# Side-chain replacements in a minibinder against a DUF2249 protein

The target was a DUF2249 domain-containing protein from Verrucomicrobiota.

Target sequence: MIEHGFTIDVRGLEPPQPMVRILEKLASMPKGSVLKAHTDRRPVHLLDILNMRGFTATTEEQPDGSFITTIRC

Starting binder: SKRLRRAIRRLLKFALRLLKSGKLNKKDKEKIEVIRDVARVMLIDIEPPASARKIVKKFFKIANEIAKKHGLN

Predicted structure:
Amino acid sequence: MIEHGFTIDVRGLEPPQPMVRILEKLASMPKGSVLKAHTDRRPVHLLDILNMRGFTATTEEQPDGSFITTIRC
Amino acid sequence: SKRLRRAIRRLLKFALRLLKSGKLNKKDKEKIEVIRDVARVMLIDIEPPASARKIVKKFFKIANEIAKKHGLN
Repeated sequence: MIEHGFTIDVRGLEPPQPMVRILEKLASMPKGSVLKAHTDRRPVHLLDILNMRGFTATTEEQPDGSFITTIRC
Repeated sequence: SKRLRRAIRRLLKFALRLLKSGKLNKKDKEKIEVIRDVARVMLIDIEPPASARKIVKKFFKIANEIAKKHGLN
């Protein structure tokens, strides 16, 4: 099975734009895709939404203090 | 502002009504779910940022178009 990998960088945007853009991107992706989302802050509310929707998501803090969240549809 | 917060509450109620209708196709349901989830997060803040105004207008437009498409307005 070939996994489609996508990335989105939403650093520098004011809330709620980062979450809006990430959720819109997820809605456009094929099933089984992986999205890596780069944010300025730990996306606590996004993670709650993803958990309630049954998505698998993990967040890792980067050396520069930003965050990358990996989301599997 | 109090006016923006009231608009977000109306948007959330509208999204929930459309989802409860059972009449949305898969693509439109996904769009309305994004609207529902973003509206919920925006309401966590007592004073949503002014930057949220553009998103609220966009989401009302999308929700109205979907409602009209399915005879729900």

All structures and binding outcomes described here were predicted by computation, and none was measured.

1. V34E/I55L, in binder helices 2 and 3, was predicted to bind far more weakly than the reference, the best design so far and here the starting binder. Binder V34 had rested against target L23, and binder I55 against target P16, Q17 and V20. The mutant could not be placed reliably on the target. A carboxylate beside a leucine was plausibly unfavorable, although either replacement could have been responsible.

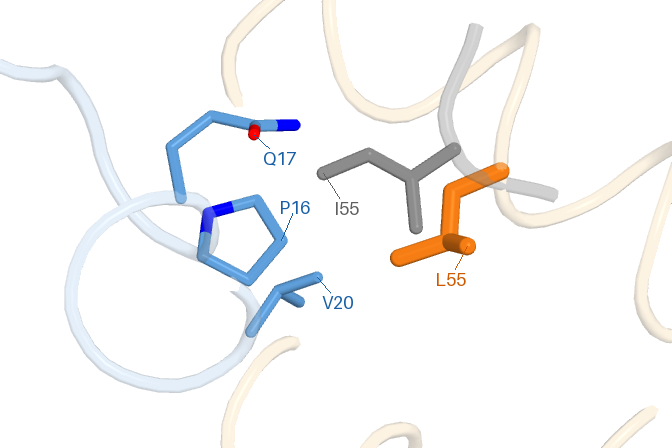
Binder I55L beside target P16, Q17 and V20, with the old side chain gray, the new one orange and target residues blue. Throughout, dashed lines are the polar contacts of just the one model drawn; some don't hold up in repeat predictions, and the text doesn't count them.

2. M42P, in binder helix 2, was predicted to weaken binding. Methionine had covered target P16, whereas proline met target H45 and left P16 to binder L43. Binder I44 lost its contact with target H45, and binder S51 its hydrogen bond to the target P15 backbone. Proline lacks an amide hydrogen and may have distorted the helix.

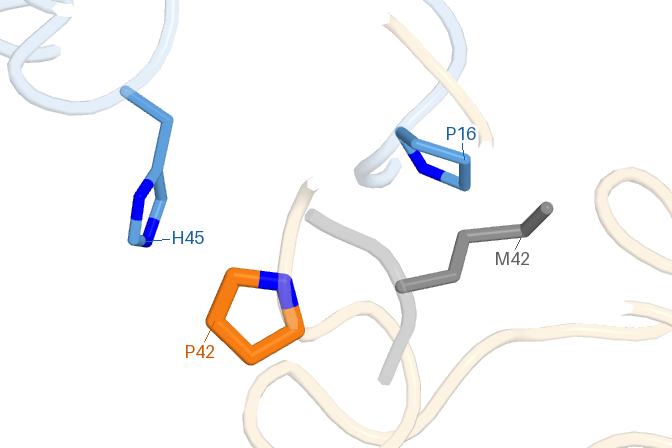
Binder M42P with target P16 and H45.

3. With P48Y, in a binder loop, the modelled interaction became much stronger. Proline had made no lasting contact, but tyrosine lay against target E14 and P15. Binder E47 also gained a salt bridge to target R41, while binder S51 lost its bond to the target P15 backbone. Aromatic rings stack well on proline, which probably helped anchor the loop. This mutant became the reference.

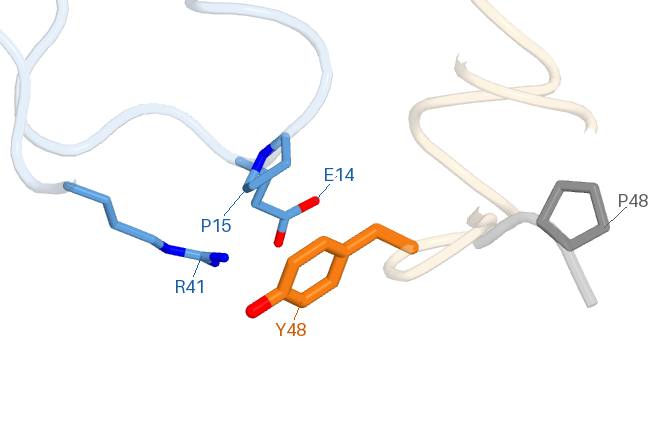
Binder P48Y with target E14, P15 and R41, the old binder superposed on the new pose.

4. E47T, in the same binder loop, reduced predicted binding. Glutamate had paired with target R41, whereas the shorter, uncharged threonine found no stable partner. No other contact changed, which suggested that the salt bridge itself was useful.

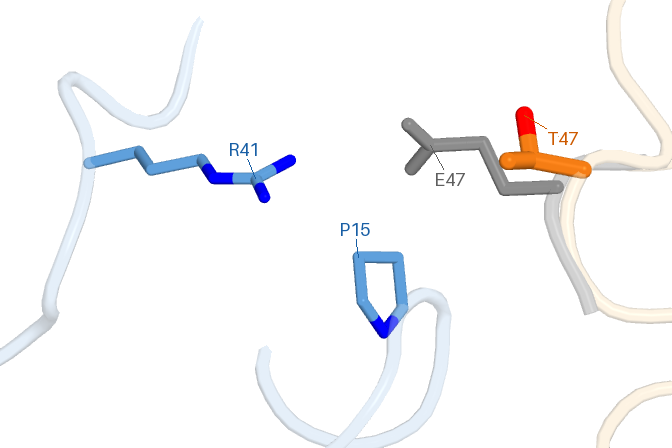
Binder E47T with target P15 and R41.

5. D37L/I55L, in binder helices 2 and 3, was predicted to weaken binding greatly. Binder L37 touched target I49 and R53 but could not reproduce the aspartate's salt bridge to that arginine. Binder L55 kept target P16 and V20 but lost Q17. The links from binder E33 to target R53 and from binder K58 to target E24 also disappeared. Lost charge pairing was a plausible cause, but I55L, shared with mutant 1, could not be excluded.

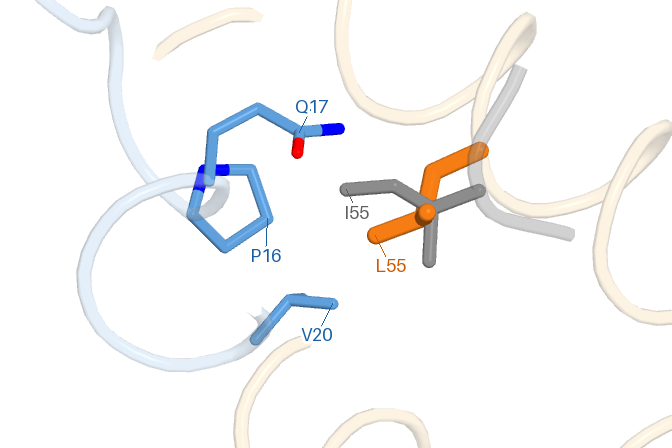
Binder I55L with target P16, Q17 and V20.

6. For E30M/E33G, both in binder helix 2, predicted binding was sharply reduced. Methionine settled against target A27, which glutamate had only grazed, while glycine gave up the backbone hydrogen bond between binder E33 and target R53. Farther away, binder E47 and Y48 lost their partners, and binder P49 took over target E14 and P15. This loop rearrangement may have accounted for the loss, though its origin was unclear.

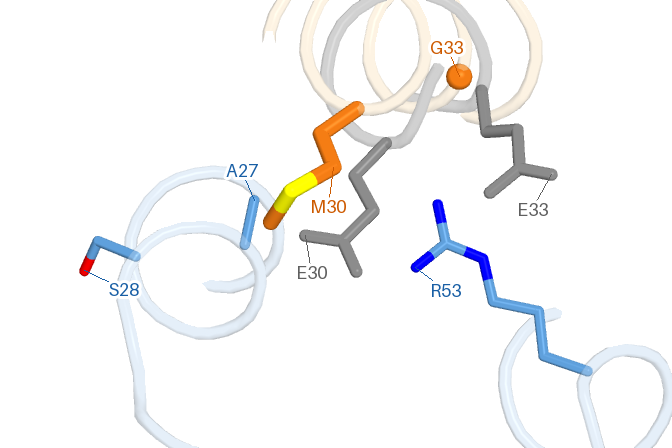
Binder E30M/E33G with target A27, S28 and R53.

7. V41Y/K58Y, in binder helices 2 and 3, left predicted binding about the same. Binder Y41 retained valine's contacts with target M19 and H45 and also reached P16. Binder Y58 exchanged lysine's salt bridge to target E24 for a hydrogen bond and packing. Binder Y48 gained a hydrogen bond to target R41, and binder S51 shifted from the target E14 side chain to the backbone of E14 and P15. The added contacts brought no evident net benefit, and the pair was not kept.

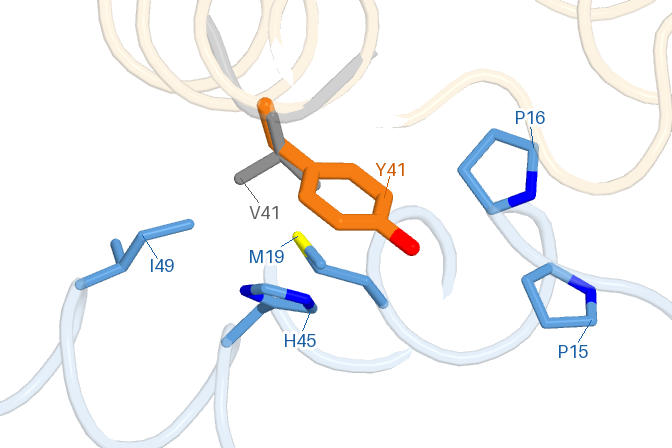
Binder V41Y with target P15, P16, M19, H45 and I49.

8. After S1M, at the binder's amino terminus, the modelled interaction was essentially unchanged. Neither serine nor methionine engaged the target consistently, so the added hydrophobic surface presumably had nothing to cover.

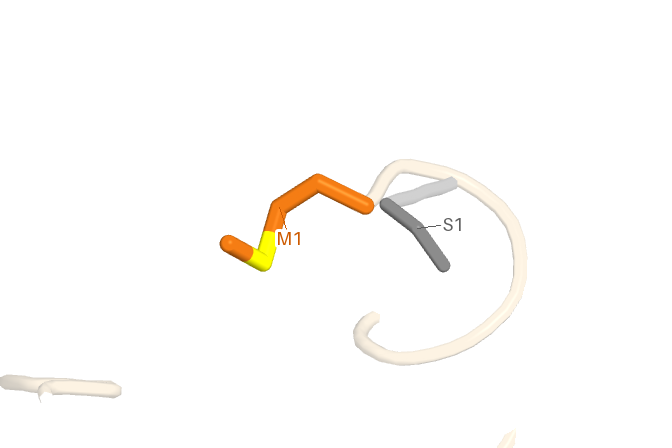
Binder S1M, with no target residue near enough to be drawn.

9. K27I, in binder helix 2, was predicted to bind much more weakly. Neither side chain held a persistent target contact, yet binder E47 parted from target R41 and binder Y48 from target E14. Local contacts did not explain the result; an indirect effect of the β-branched isoleucine on the helix was one possibility.

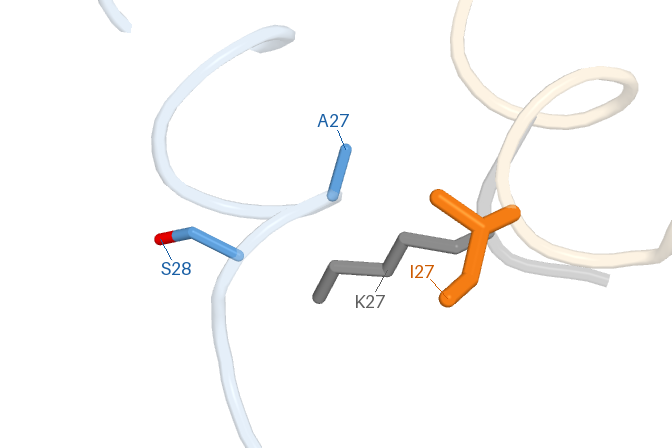
Binder K27I with target A27 and S28.

10. E33G alone, in binder helix 2, made no appreciable difference to predicted binding and was not retained. The backbone hydrogen bond with target R53 gave way to a marginal contact. That bond therefore seemed dispensable, and this replacement alone could not account for mutant 6.

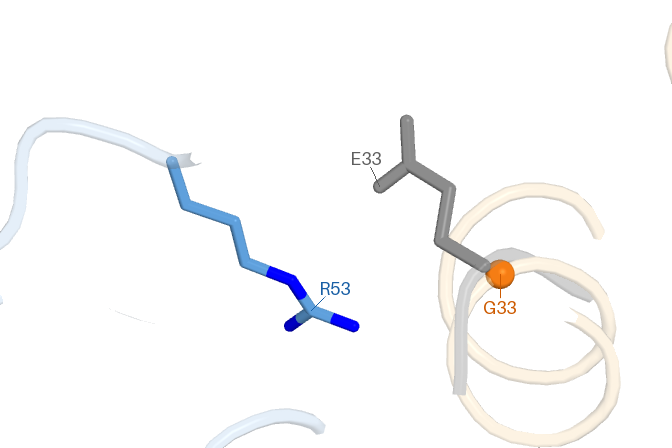
Binder E33G with target R53.

11. With E47F, in the binder loop, the modelled interaction became far weaker. Phenylalanine lost the salt bridge to target R41 without finding steady packing, and binder S51 lost its hydrogen bond to target E14. Together with E47T, this suggested that the position needed a negative charge, for which neither a small polar group nor an aromatic ring substituted.

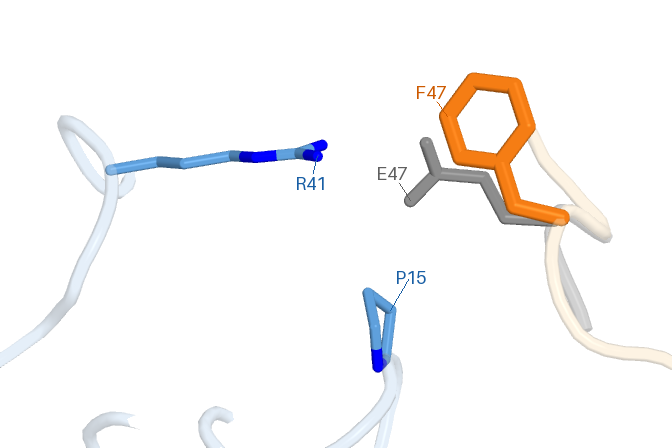
Binder E47F with target P15 and R41.

12. V34I/K58Y, in binder helices 2 and 3, was predicted to bind more tightly. Isoleucine preserved valine's contact with target L23 and extended to target E24, where tyrosine again replaced the salt bridge with a hydrogen bond and packing. Binder V38 gained target P16, and binder S51 moved to the backbone of target E14 and P15. A slightly larger aliphatic group may have fitted the target helix better, although neither replacement was tested alone. Both were carried forward in the new reference.

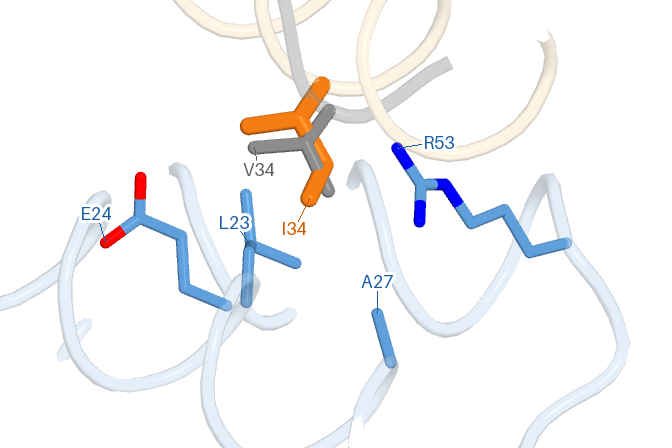
Binder V34I with target L23, E24, A27 and R53.

13. I34D/K54V, in binder helices 2 and 3, greatly reduced predicted binding. The binder adopted a different pose, in which its residue 34 left target L23 and E24 and merely brushed target H45. Binder residue 54, formerly at the edge of target Q17, now lay on target L23. As in mutant 1, an acid at position 34 may have disrupted hydrophobic packing, but a second replacement again clouded the cause.

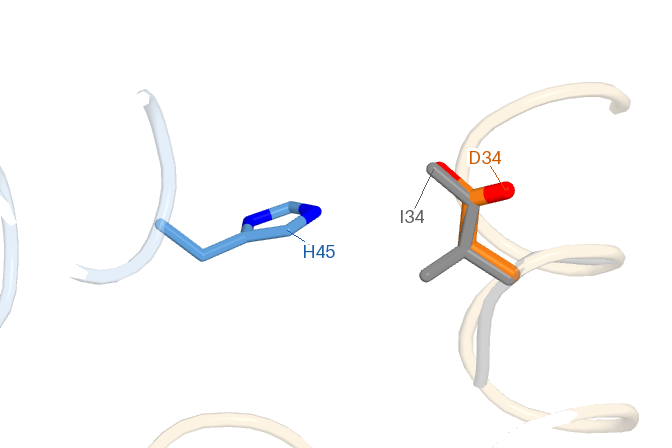
Binder I34D with target H45, the old binder superposed on the new pose.

14. For I55V/Y58K, both in binder helix 3, predicted binding was practically unchanged. Valine maintained isoleucine's contacts with target P16, Q17 and V20, and lysine restored the salt bridge to target E24. This hinted that binder I34 mattered more than Y58 in mutant 12, unless the present replacements offset each other. The reference kept I55 and Y58.

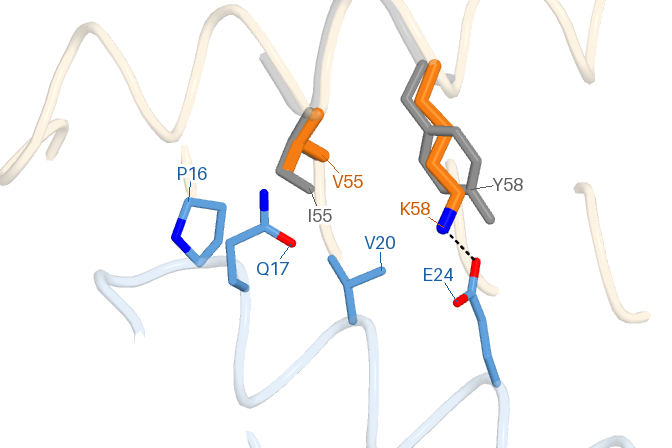
Binder I55V/Y58K with target P16, Q17, V20 and E24.

15. Y48N/A52Y, in the binder loop and helix 3, was predicted to weaken binding severely. Asparagine hydrogen-bonded to target E14 but lost the ring's packing on E14 and P15. Binder Y52 covered target P15 and P16, where alanine had scarcely reached P16. Meanwhile, binder S51 lost its bond to the target E14 backbone, binder I55 its contact with target Q17, and binder Y58 its hydrogen bond to target E24. The new ring apparently could not stand in for the old one, and may have crowded the interface.

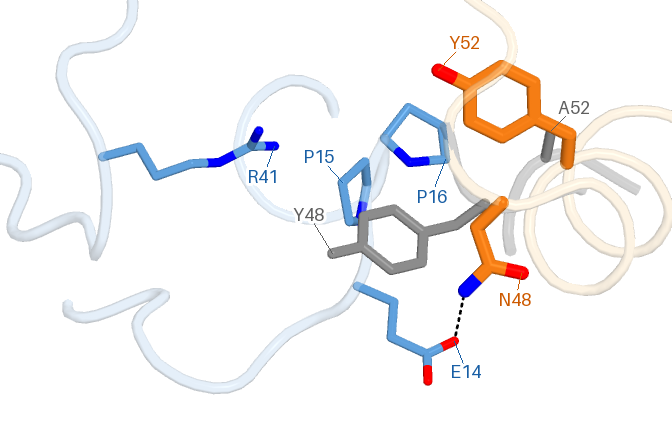
Binder Y48N/A52Y with target E14, P15, P16 and R41.

16. D37F/I44V, both in binder helix 2, made the modelled interaction much weaker. Binder D37 had lain against target I49 and paired with target R53, while binder I44 had contacted target H45. No dependable pose emerged for the mutant, so its contacts could not be assessed. Loss of the aspartate's charge would fit both this result and mutant 5, although neither isolated it.

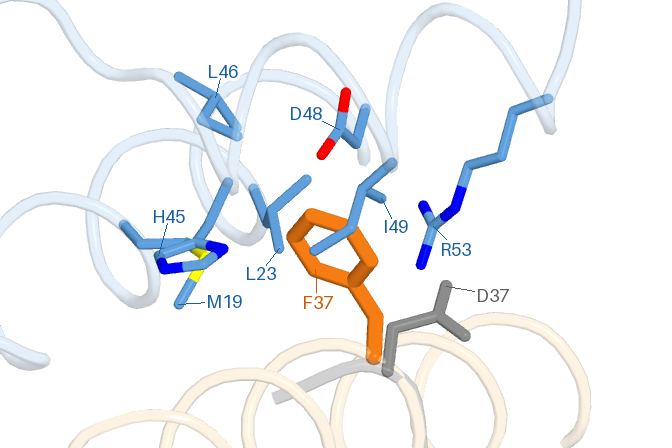
Binder D37F on the earlier design's pose, with target residues including M19, L23, H45, I49 and R53.

17. E30M alone, in binder helix 2, was predicted to bind about as tightly as the reference and was not adopted. Methionine turned a glancing contact with target A27 into packing, without evident gain. Each half of mutant 6 was thus tolerated separately, suggesting that its loss arose from the combination, although this test used a later reference.

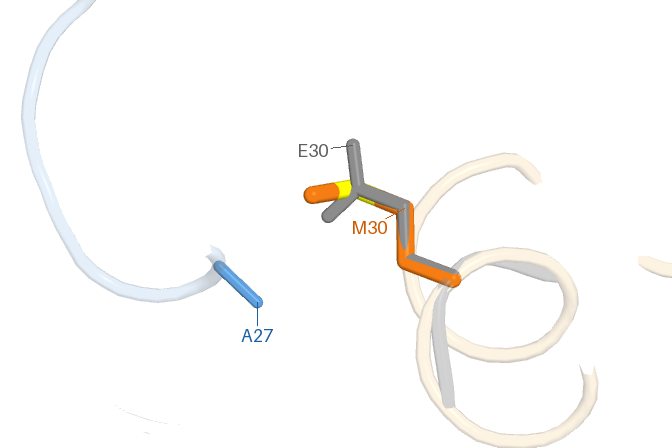
Binder E30M with target A27.

The best design overall was mutant 12, which carried V34I/P48Y/K58Y relative to the start. It was predicted to bind far more tightly than the starting binder, and its interface was modelled with confidence.

Final binder: SKRLRRAIRRLLKFALRLLKSGKLNKKDKEKIEIIRDVARVMLIDIEYPASARKIVKYFFKIANEIAKKHGLN

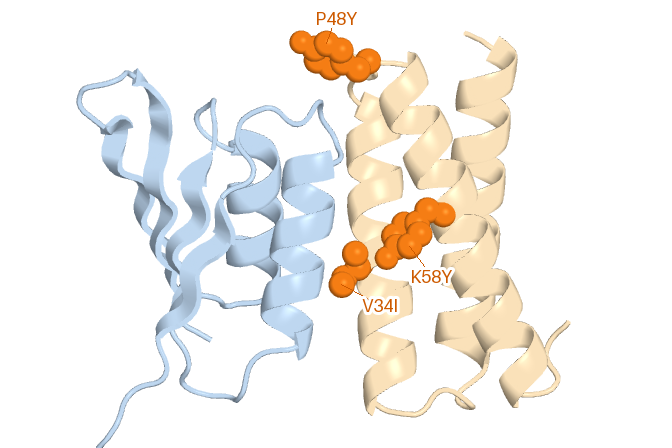
The final complex, with the target pale blue, the binder pale orange and side chains that differ from the start as orange spheres.

The predictions most clearly favored a binder loop with tyrosine at position 48, against target E14 and P15, and glutamate at 47, opposite target R41. Both preferences rested on single replacements. Paired replacements pointed less firmly to an aliphatic residue, probably best isoleucine, at binder position 34 against target L23, and to aspartate at binder position 37 beside target R53.

Around these sites, binder V38, V41, M42, I44, I55 and F59 formed a hydrophobic face over target P16, M19, V20 and H45, while binder S51 hydrogen-bonded to the target loop's backbone. Binder position 55 appeared to accept isoleucine or valine, and position 58 either lysine or tyrosine opposite target E24.

On the binder, the predictions argued against proline at 42, isoleucine at 27 and removal of the charge at 47. They also disfavored E30M/E33G together and, with less certain attribution, acids at 34, hydrophobic residues at 37, leucine at 55 and moving the tyrosine from 48 to 52.